# Editing a minibinder against a flavoprotein domain-containing protein

Target, a flavoprotein domain-containing protein: MVKNSKDKYWAWALTGSGHFFDECIDIISGLNRVDIFVSQAAEEVLRMYKKNNSLPGESRIFRDNTASAVPVGRFYQGIYHTLVMAPISSNTVAKCVYGISDNLATNVFAQAGKCRTYSICFACDTAPELESMAPKGMVKVFPRKIDLTNVKKLEKFKQTKVVDSMNGLKQEIEKREIWLKKFYS

Starting binder: HEHFTPEDRAILRPLLREFARGFLAAAAKLKVDIQDPDVLNVMGGLLYARLAPRDGSERFEAILLSARTEVINRVADADSEEEALRILRDIAQ

Predicted structure:
């Protein structure tokens, strides 16, 4: 049975509870048909958000302590047109580039790659705007050379776009929405 | 496929044919670039869903996923769409 874009979802791997978390939730709240793959750290914050807000459509939330085979099998069935990995740490980037699938987010990335699901990754630990967020008088922490190298490796993955800012993330999502309307027309 | 027994390969071969036939049918009907990664994602998912049994074994599903992956990779890695179609016709025999 051929399905149209109305039956397709965004997949969003939402990790951490740091600076970019609230901005990512704001983007999610504006999307139609999104499933959220949430880390344990992000789970409480998302639960509180849901008390005051509705998530779009028939969105589902998959937790890191759920049997992993069920959530990622949805990629093989073609449910997801796009994966957003945002925000992700340098450690998560390293796992993705080395093919380590030891948690929900990295497992989701691996399965999306096998399925050619378009992936947008926000590597937040190497984002230039992180430096401007440091309190005045604090020592700035620069990314390690290996962290920058791993981002460059991630950029070379098939069907993968890496962004380094919240504005870059918003722009890629908008481009994807435009593409989706054309692709399914 | 280094990890598959001869028995697994006997299951794999017909599944490779089914995926190849599916991609060929889509190419003929829809006039799409079958090397487009988004076409591969969508068609791969539809064909997987059609071929997957409701109560299939984990072993069968692993072989089915392997068939899906092999066909997608061979199409994506072909030098041109014309070569990709030739590869698909060869697999579909």
């Amino acid at each position: 049975m051929v399905k149209n874009s109305k039956d397709k979802y965004w997949a969003w791997a939402l990790t951490g509870s740091g600076h970019f978390f609230d901005e990512c939730i704001d983007i999610i709240s504006g999307l139609n048909r999104v499933d959220i793959f949430v880390s344990q750290a992000a789970e409480e914050v998302l639960r509180m958000y849901k008390k005051n807000n509705s998530l779009p459509g028939e969105s589902r939330i998959f937790r890191d302590n759920t049997a992993s085979a069920v959530p990622v099998g949805r990629f093989y069935q073609g449910i997801y047109h796009t994966l957003v990995m945002a925000p992700i740490s340098s450690n998560t980037v390293a796992k993705c580039v080395y093919g380590i699938s030891d948690n929900l987010a990295t497992n989701v990335f691996a399965q999306a790659g096998k399925c050619r699901t378009y992936s947008i990754c926000f590597a937040c630990d190497t984002a230039p705007e992180l430096e401007s967020m440091a309190p005045k008088g604090m020592v700035k922490v620069f990314p390690r050379k290996i962290d920058l190298t791993n981002v460059k490796k991630l950029e070379k993955f098939k069907q993968t776009k890496v962004v380094d800012s919240m504005n870059g993330l918003k722009q890629e999502i908008e481009k994807r929405e435009i593409w989706l309307k054309k692709f399914y027309s | 496929h280094e990890h598959f027994t001869p028995e697994d390969r006997a299951i794999l071969r017909p599944l490779l044919r089914e995926f190849a036939r599916g991609f060929l049918a889509a190419a003929a009907k829809l006039k799409v670039d079958i090397q487009d990664p988004d076409v591969l994602n969508v068609m791969g998912g539809l064909l997987y869903a059609r071929l997957a049994p409701r109560d299939g074994s984990e072993r069968f599903e692993a072989i089915l996923l392997s068939a899906r992956t092999e066909v997608i990779n061979r199409v994506a890695d072909a030098d041109s769409e014309e070569e990709a179609l030739r590869i698909l016709r060869d697999i579909a025999q």

All structures and outcomes here are computed, not measured in experiments.

## Variant 1: Asp38 to Tyr, Leu46 to Phe

Both edits lie in helix 2 of the starting binder, our first baseline. Asp38 forms a salt bridge with target Arg176, hydrogen-bonds to Gln159 and packs against Trp179 and Phe183. Leu46 grazes target Met1 and Val2. Do these edits undermine what the baseline does well?

Prediction: Yes, severely, so the baseline stays. No reliable pose emerges. Losing the charge pair is a plausible cause, though either edit could contribute.

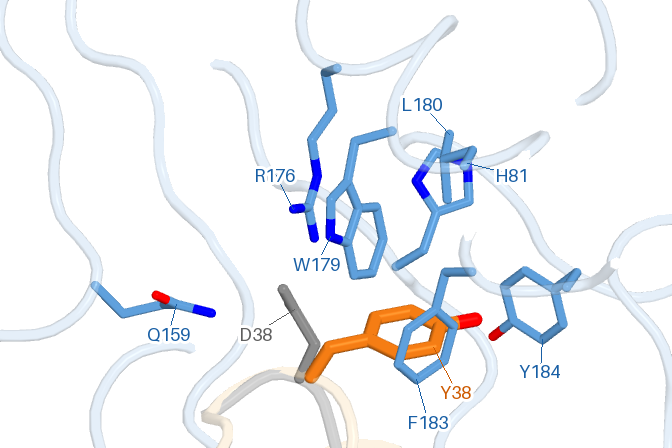
Asp38 to Tyr, overlaid on the earlier pose near Gln159, Arg176 and Trp179, with the old side chain gray, the new one orange and target residues blue. Dashes in these pictures mark polar contacts in a single prediction; the description keeps to bonds found in a majority of the models.

## Variant 2: Leu46 to Phe, Ala76 to Pro

Binder Leu46 brushes target Met1 and Val2, while Ala76, in helix 3, brushes target Arg116. Does binding get worse or better?

Prediction: Worse, most likely, and both edits are dropped. The binder's placement is uncertain. Proline may disturb the helix, or phenylalanine may fit poorly.

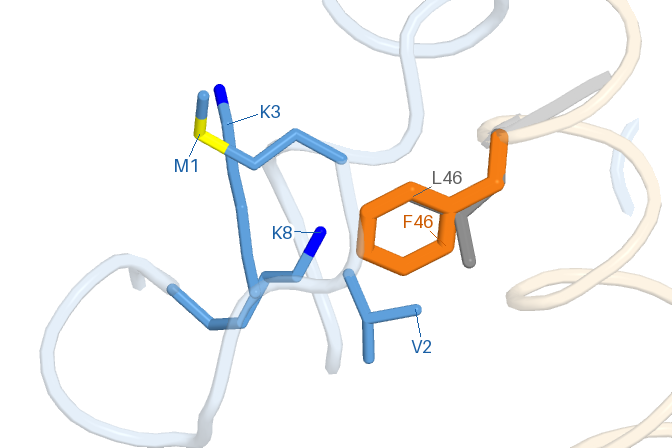
Leu46 to Phe, overlaid on the earlier pose near target Met1 and Val2.

## Variant 3: Val42 to Leu

Val42, in binder helix 2, rests against target Phe183. We need a binder at least as good as the baseline. Does this variant clear that bar?

Prediction: No, it falls short and is set aside. Leucine is still hydrophobic but reaches farther. With no dependable pose, contacts cannot explain the loss.

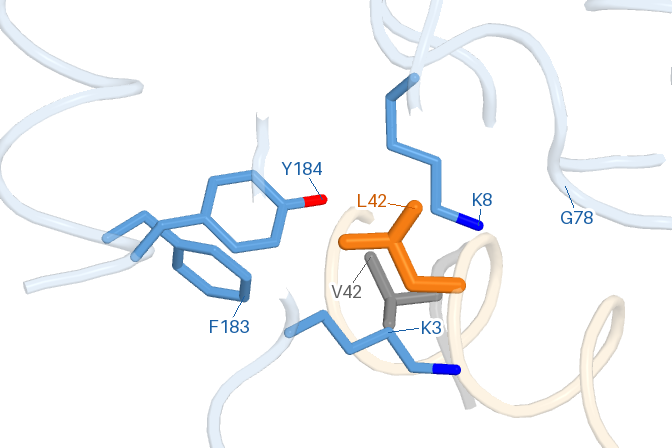
Val42 to Leu near target Lys8, Phe183 and Tyr184.

## Variant 4: Tyr48 to Ser, Leu65 to Ala

Binder Tyr48 in helix 2 and Leu65 in helix 3 both lean on target Tyr76. What do these edits do to binding?

Prediction: They weaken it greatly and are discarded. The model finds no convincing pose. Shrinking both side chains probably removes the nonpolar cover for the target's ring.

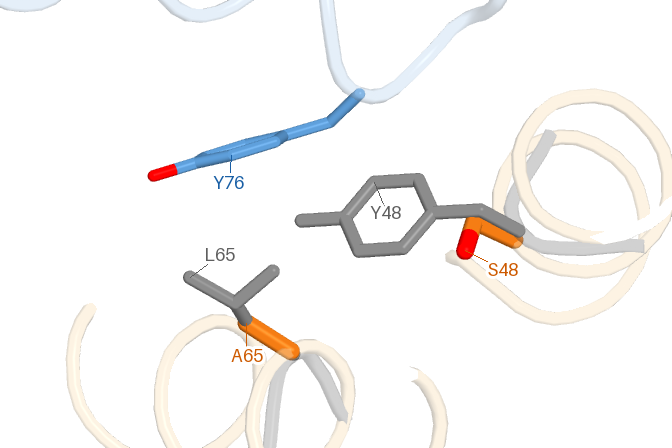
Tyr48 to Ser and Leu65 to Ala, overlaid on the earlier pose around target Tyr76.

## Variant 5: Val42 to Pro

Binder Val42 touches target Phe183 from within helix 2. Which direction does affinity move with proline here?

Prediction: Sharply downward, so valine stays. No clear pose results. Proline lacks the backbone NH that helical hydrogen bonding needs, and may distort this helix.

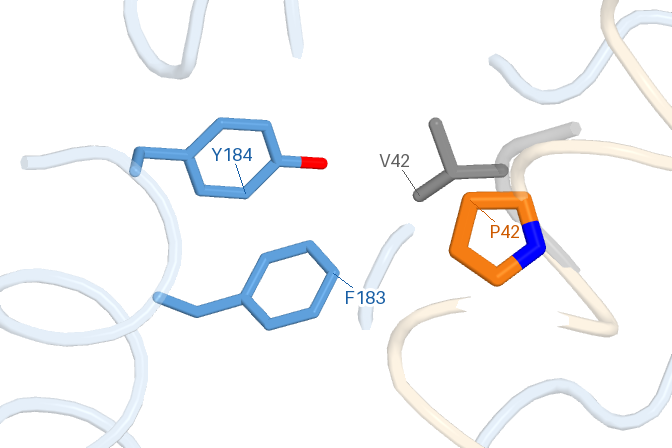
Val42 to Pro, overlaid on the earlier pose beside target Phe183 and Tyr184.

## Variant 6: Val39 to Ile, Arg68 to Leu

Binder Val39, in helix 2, contacts target Phe183. Arg68, in helix 3, lies against target Cys115. Do these edits undermine the baseline?

Prediction: Yes, badly, and neither is kept. The pose is unresolved. Exchanging long, charged arginine for leucine is the bigger chemical change, but this pair alone cannot assign blame.

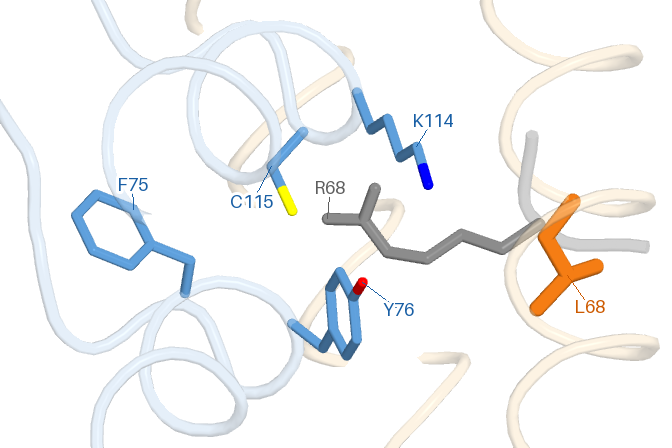
Arg68 to Leu, overlaid on the earlier pose near target Tyr76 and Cys115.

## Variant 7: Leu30 to Glu

Leu30, in binder helix 1, has no lasting contact with the target. Is binding worse or better with glutamate?

Prediction: Better, most likely, and this becomes the baseline. Glu30 packs against target Met1. Binder Asp38 also gains a hydrogen bond to target Trp179, and binder Leu46 settles against target Val2. A polar side chain may suit this edge of the interface, letting nearby contacts tighten.

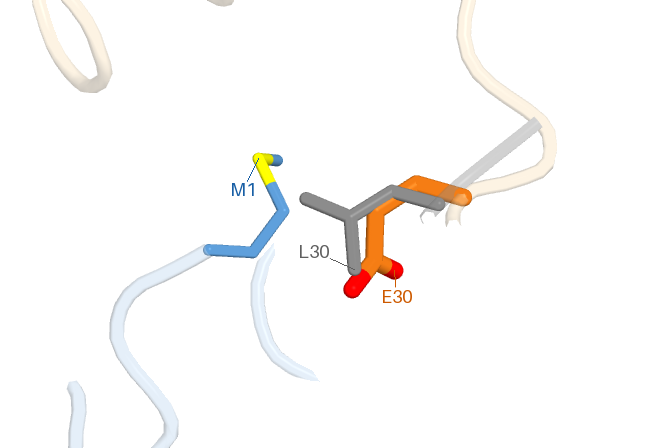
Leu30 to Glu beside target Met1.

## Variant 8: Ile72 to Leu

Ile72, in binder helix 3, packs against target Arg116. Is this variant at least as good as the baseline?

Prediction: Yes, it roughly matches it, but is not adopted. Leu72 only skims target Cys115 and Arg116, and binder Asp38 loses its hydrogen bond to target Trp179. Similar size and hydrophobicity may explain the tolerance.

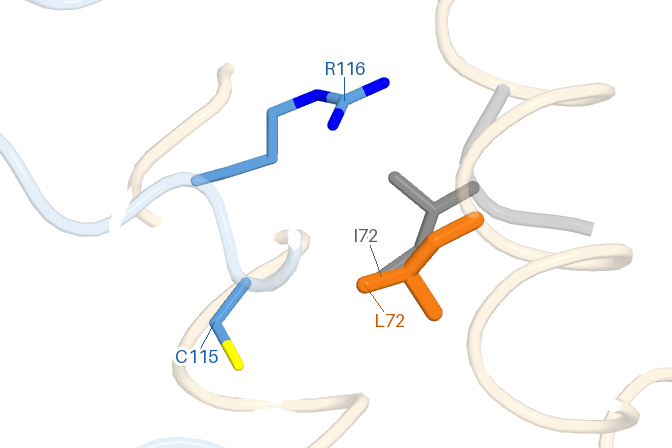
Ile72 to Leu near target Cys115 and Arg116.

## Variant 9: Val39 to Ile

Binder Val39 sits against target Phe183. What does isoleucine alone do to binding?

Prediction: Nothing notable; binding holds steady and the baseline stands. Ile39 keeps the contact, although binder Leu46 slips off target Val2. Either branched hydrophobic residue seems adequate, which points to the Arg68 edit as the likelier problem in variant 6.

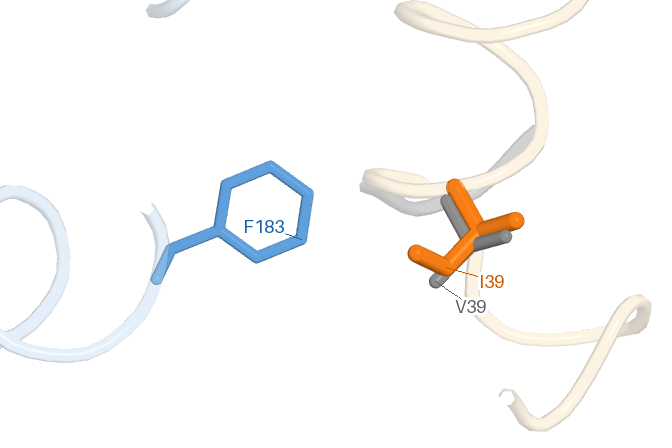
Val39 to Ile beside target Phe183.

## Variant 10: Pro37 to Asp

Pro37, early in binder helix 2, rests on target Gln159. Which way does affinity move?

Prediction: Steeply downward, so proline remains. No trustworthy pose appears. The rigid ring may shape the start of the helix and offer a nonpolar surface that aspartate cannot.

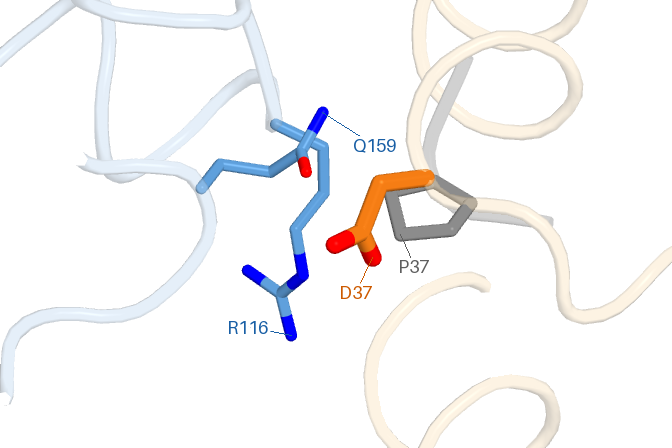
Pro37 to Asp, overlaid on the earlier pose near target Arg116 and Gln159.

## Variant 11: Leu46 to Glu, Thr69 to Leu

Binder Leu46 now packs against target Met1 and Val2. Thr69, in helix 3, makes no consistent target contact. Do these edits undermine the baseline?

Prediction: No, they build on it, and both enter the new baseline. Glu46 keeps the Met1 contact and Leu69 reaches target Lys114, while binder Val39 loses touch with target Phe183. Leucine may cover the lysine's hydrocarbon stem, and glutamate may suit nearby target Lys8. Neither edit is tested alone.

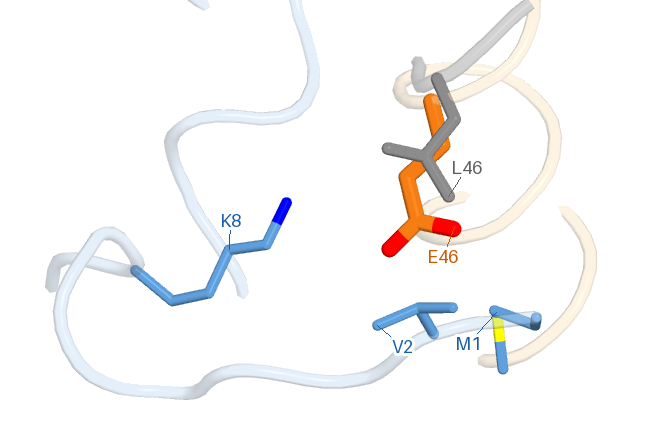
Leu46 to Glu near target Met1, Val2 and Lys8.

## Variant 12: Asp38 to Val, Arg68 to Met

Binder Asp38 pairs with target Arg176 and both touches and hydrogen-bonds to Trp179. Binder Arg68 hydrogen-bonds to the backbone of target Tyr76 and packs against Tyr76 and Cys115. Does binding get worse or better?

Prediction: Much worse, most likely, so the baseline holds. No reliable pose is found. Neither nonpolar replacement can reproduce those polar bonds, and either loss could matter.

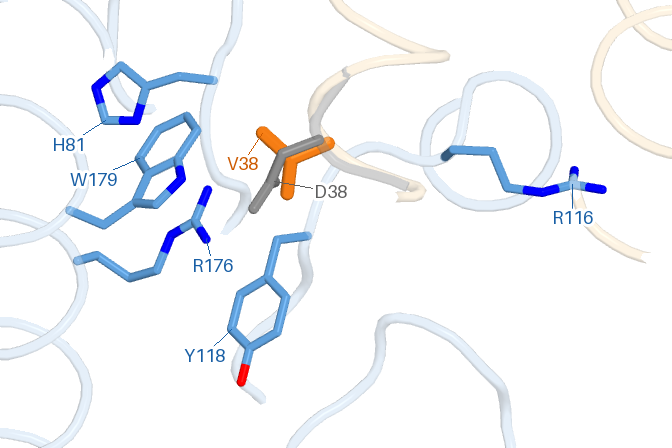
Asp38 to Val, overlaid on the earlier pose near target Arg176 and Trp179.

## Variant 13: Ile72 to Leu

In the current baseline, binder Ile72 contacts target Cys115. Does the leucine variant at least equal this baseline?

Prediction: Yes, it surpasses it and takes its place. Leu72 packs against both target Cys115 and Arg116. Binder Val39 regains target Phe183, while binder Leu40 leaves target Arg116. The edit was neutral in variant 8, so Glu46 or neighboring Leu69 may have changed how it fits.

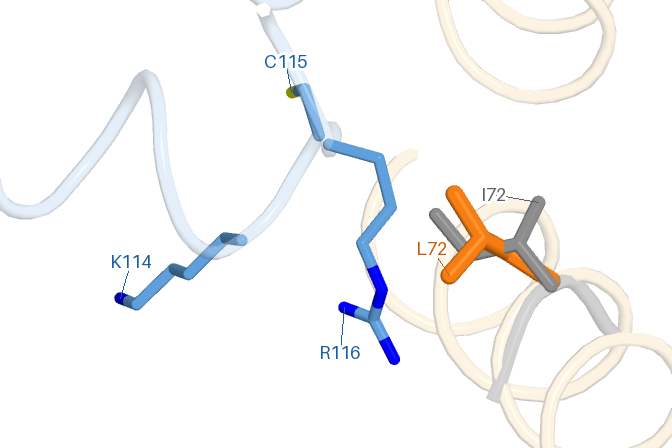
Ile72 to Leu near target Lys114, Cys115 and Arg116.

## Variant 14: Lys29 to Asp, Asp38 to Ser

Lys29, in binder helix 1, has no stable target contact. Binder Asp38 bridges to target Arg176, hydrogen-bonds to Gln159 and Trp179, and packs on the latter. What do these edits do to binding?

Prediction: They weaken it greatly and are rejected. Asp29 stays clear of the target. Ser38 hydrogen-bonds to Gln159 and Arg176 and still touches Trp179, but forms no salt bridge. Binder Asn41 switches its backbone partner from target Tyr80 to Cys115, and binder Met43 meets target Phe183. The missing charge is the likely cause, though Asp29 may contribute.

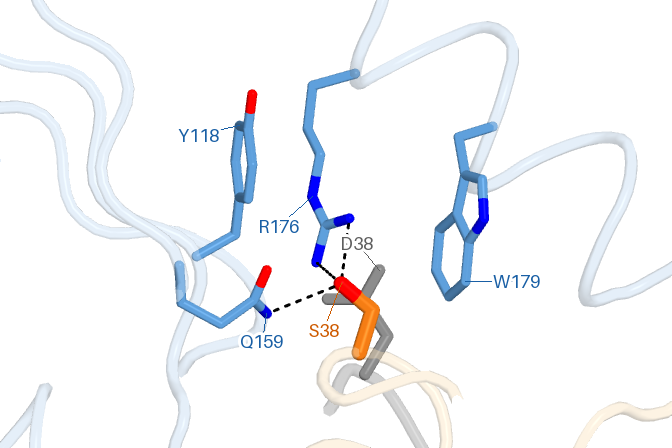
Asp38 to Ser near target Gln159, Arg176 and Trp179.

## Variant 15: Asn41 to Arg

Asn41, in binder helix 2, hydrogen-bonds to target Thr117 and the Tyr80 backbone, and packs against Arg116 and Thr117. Where does affinity go?

Prediction: Far downward, so asparagine stays. The binder has no well-defined placement. Arginine is probably too long for this site, and brings positive charge close to target Arg116.

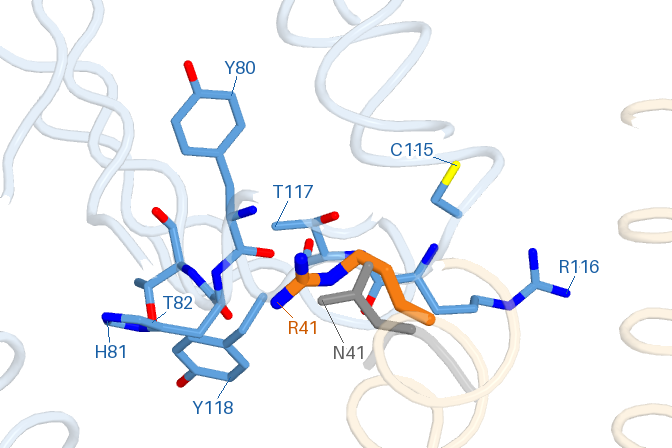
Asn41 to Arg, overlaid on the earlier pose near target Tyr80, Arg116 and Thr117.

## Variant 16: Tyr48 to Trp

Binder Tyr48 lies against target Tyr76 and Gln77. Does tryptophan undermine the baseline?

Prediction: Yes, severely, and it is not kept. Trp48 touches the same residues, but binder Glu46 loses a salt bridge that it makes with target Lys8 in the baseline. The larger ring may shift helix 2, though contacts only partly explain so large a drop.

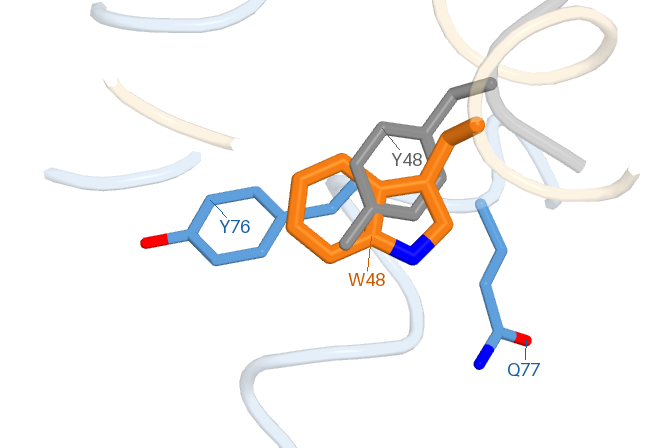
Tyr48 to Trp beside target Tyr76 and Gln77.

## Variant 17: Val42 to Leu

Binder Val42 still packs against target Phe183. Does leucine make binding worse or better on this baseline?

Prediction: Better, most likely, and the edit is kept. Leu42 reaches target Lys8, His81 and Tyr184 as well as Phe183, although binder Asp38 loses its hydrogen bond to target Trp179. Leucine seems to fill this space more fully. Since it hurt in variant 3, the benefit probably depends on edits adopted in between.

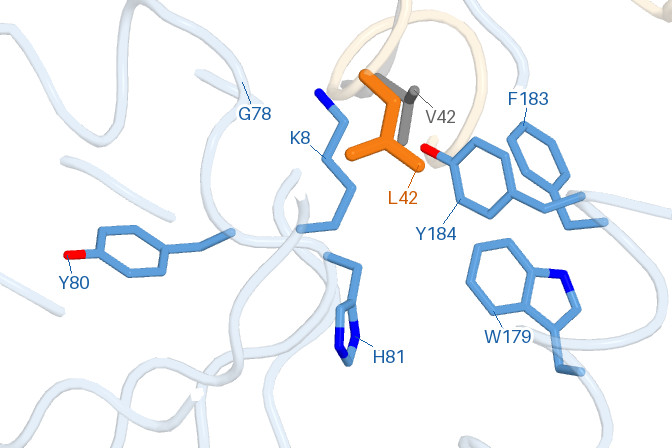
Val42 to Leu among target Lys8, His81, Phe183 and Tyr184.

## The resulting design

Variant 17 is the best overall, with a confidently modelled interface and much better predicted binding than the start. It carries Leu30 to Glu, Val42 to Leu, Leu46 to Glu, Thr69 to Leu and Ile72 to Leu.

Final binder: HEHFTPEDRAILRPLLREFARGFLAAAAKEKVDIQDPDVLNLMGGELYARLAPRDGSERFEAILLSARLEVLNRVADADSEEEALRILRDIAQ

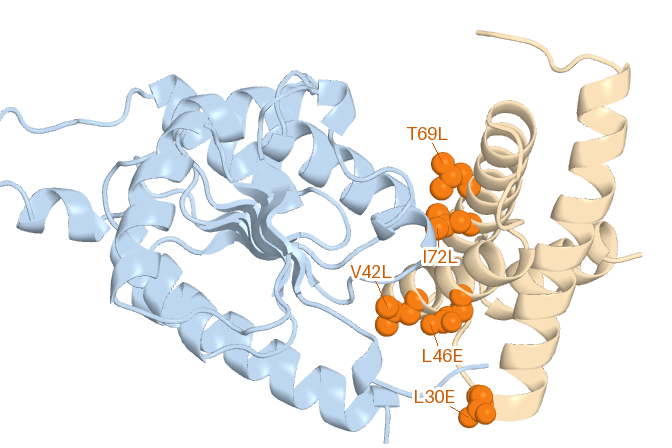
The final complex, with the target pale blue, the binder pale orange and the changed side chains as orange spheres.

## What this target wants from a binder

The predictions favor precise polar contacts surrounded by well-fitted hydrophobic side chains on binder helices 2 and 3. The polar anchors are Asp38 against target Arg176, compact Asn41 against target Tyr80 and Thr117, and Arg68 against the target Tyr76 backbone. The evidence for Asp38 and Arg68 comes only from paired edits. Binder Asn73 and Asp77, never edited, add bonds to target Arg116 and Lys158.

For packing, they favor binder Pro37 on target Gln159, valine or isoleucine at 39 on target Phe183, and Tyr48 with Leu65 on target Tyr76. Leucines at 42 and 72 help only after other edits are in place. Glutamate suits position 30, and Glu46 with Leu69 helps as a pair, near target Lys8 and Lys114 respectively.

The predictions argue against removing the charges at binder positions 38 and 68, replacing Pro37 with aspartate, putting proline within a helix, enlarging Asn41 or Tyr48, and shrinking Tyr48 and Leu65 together.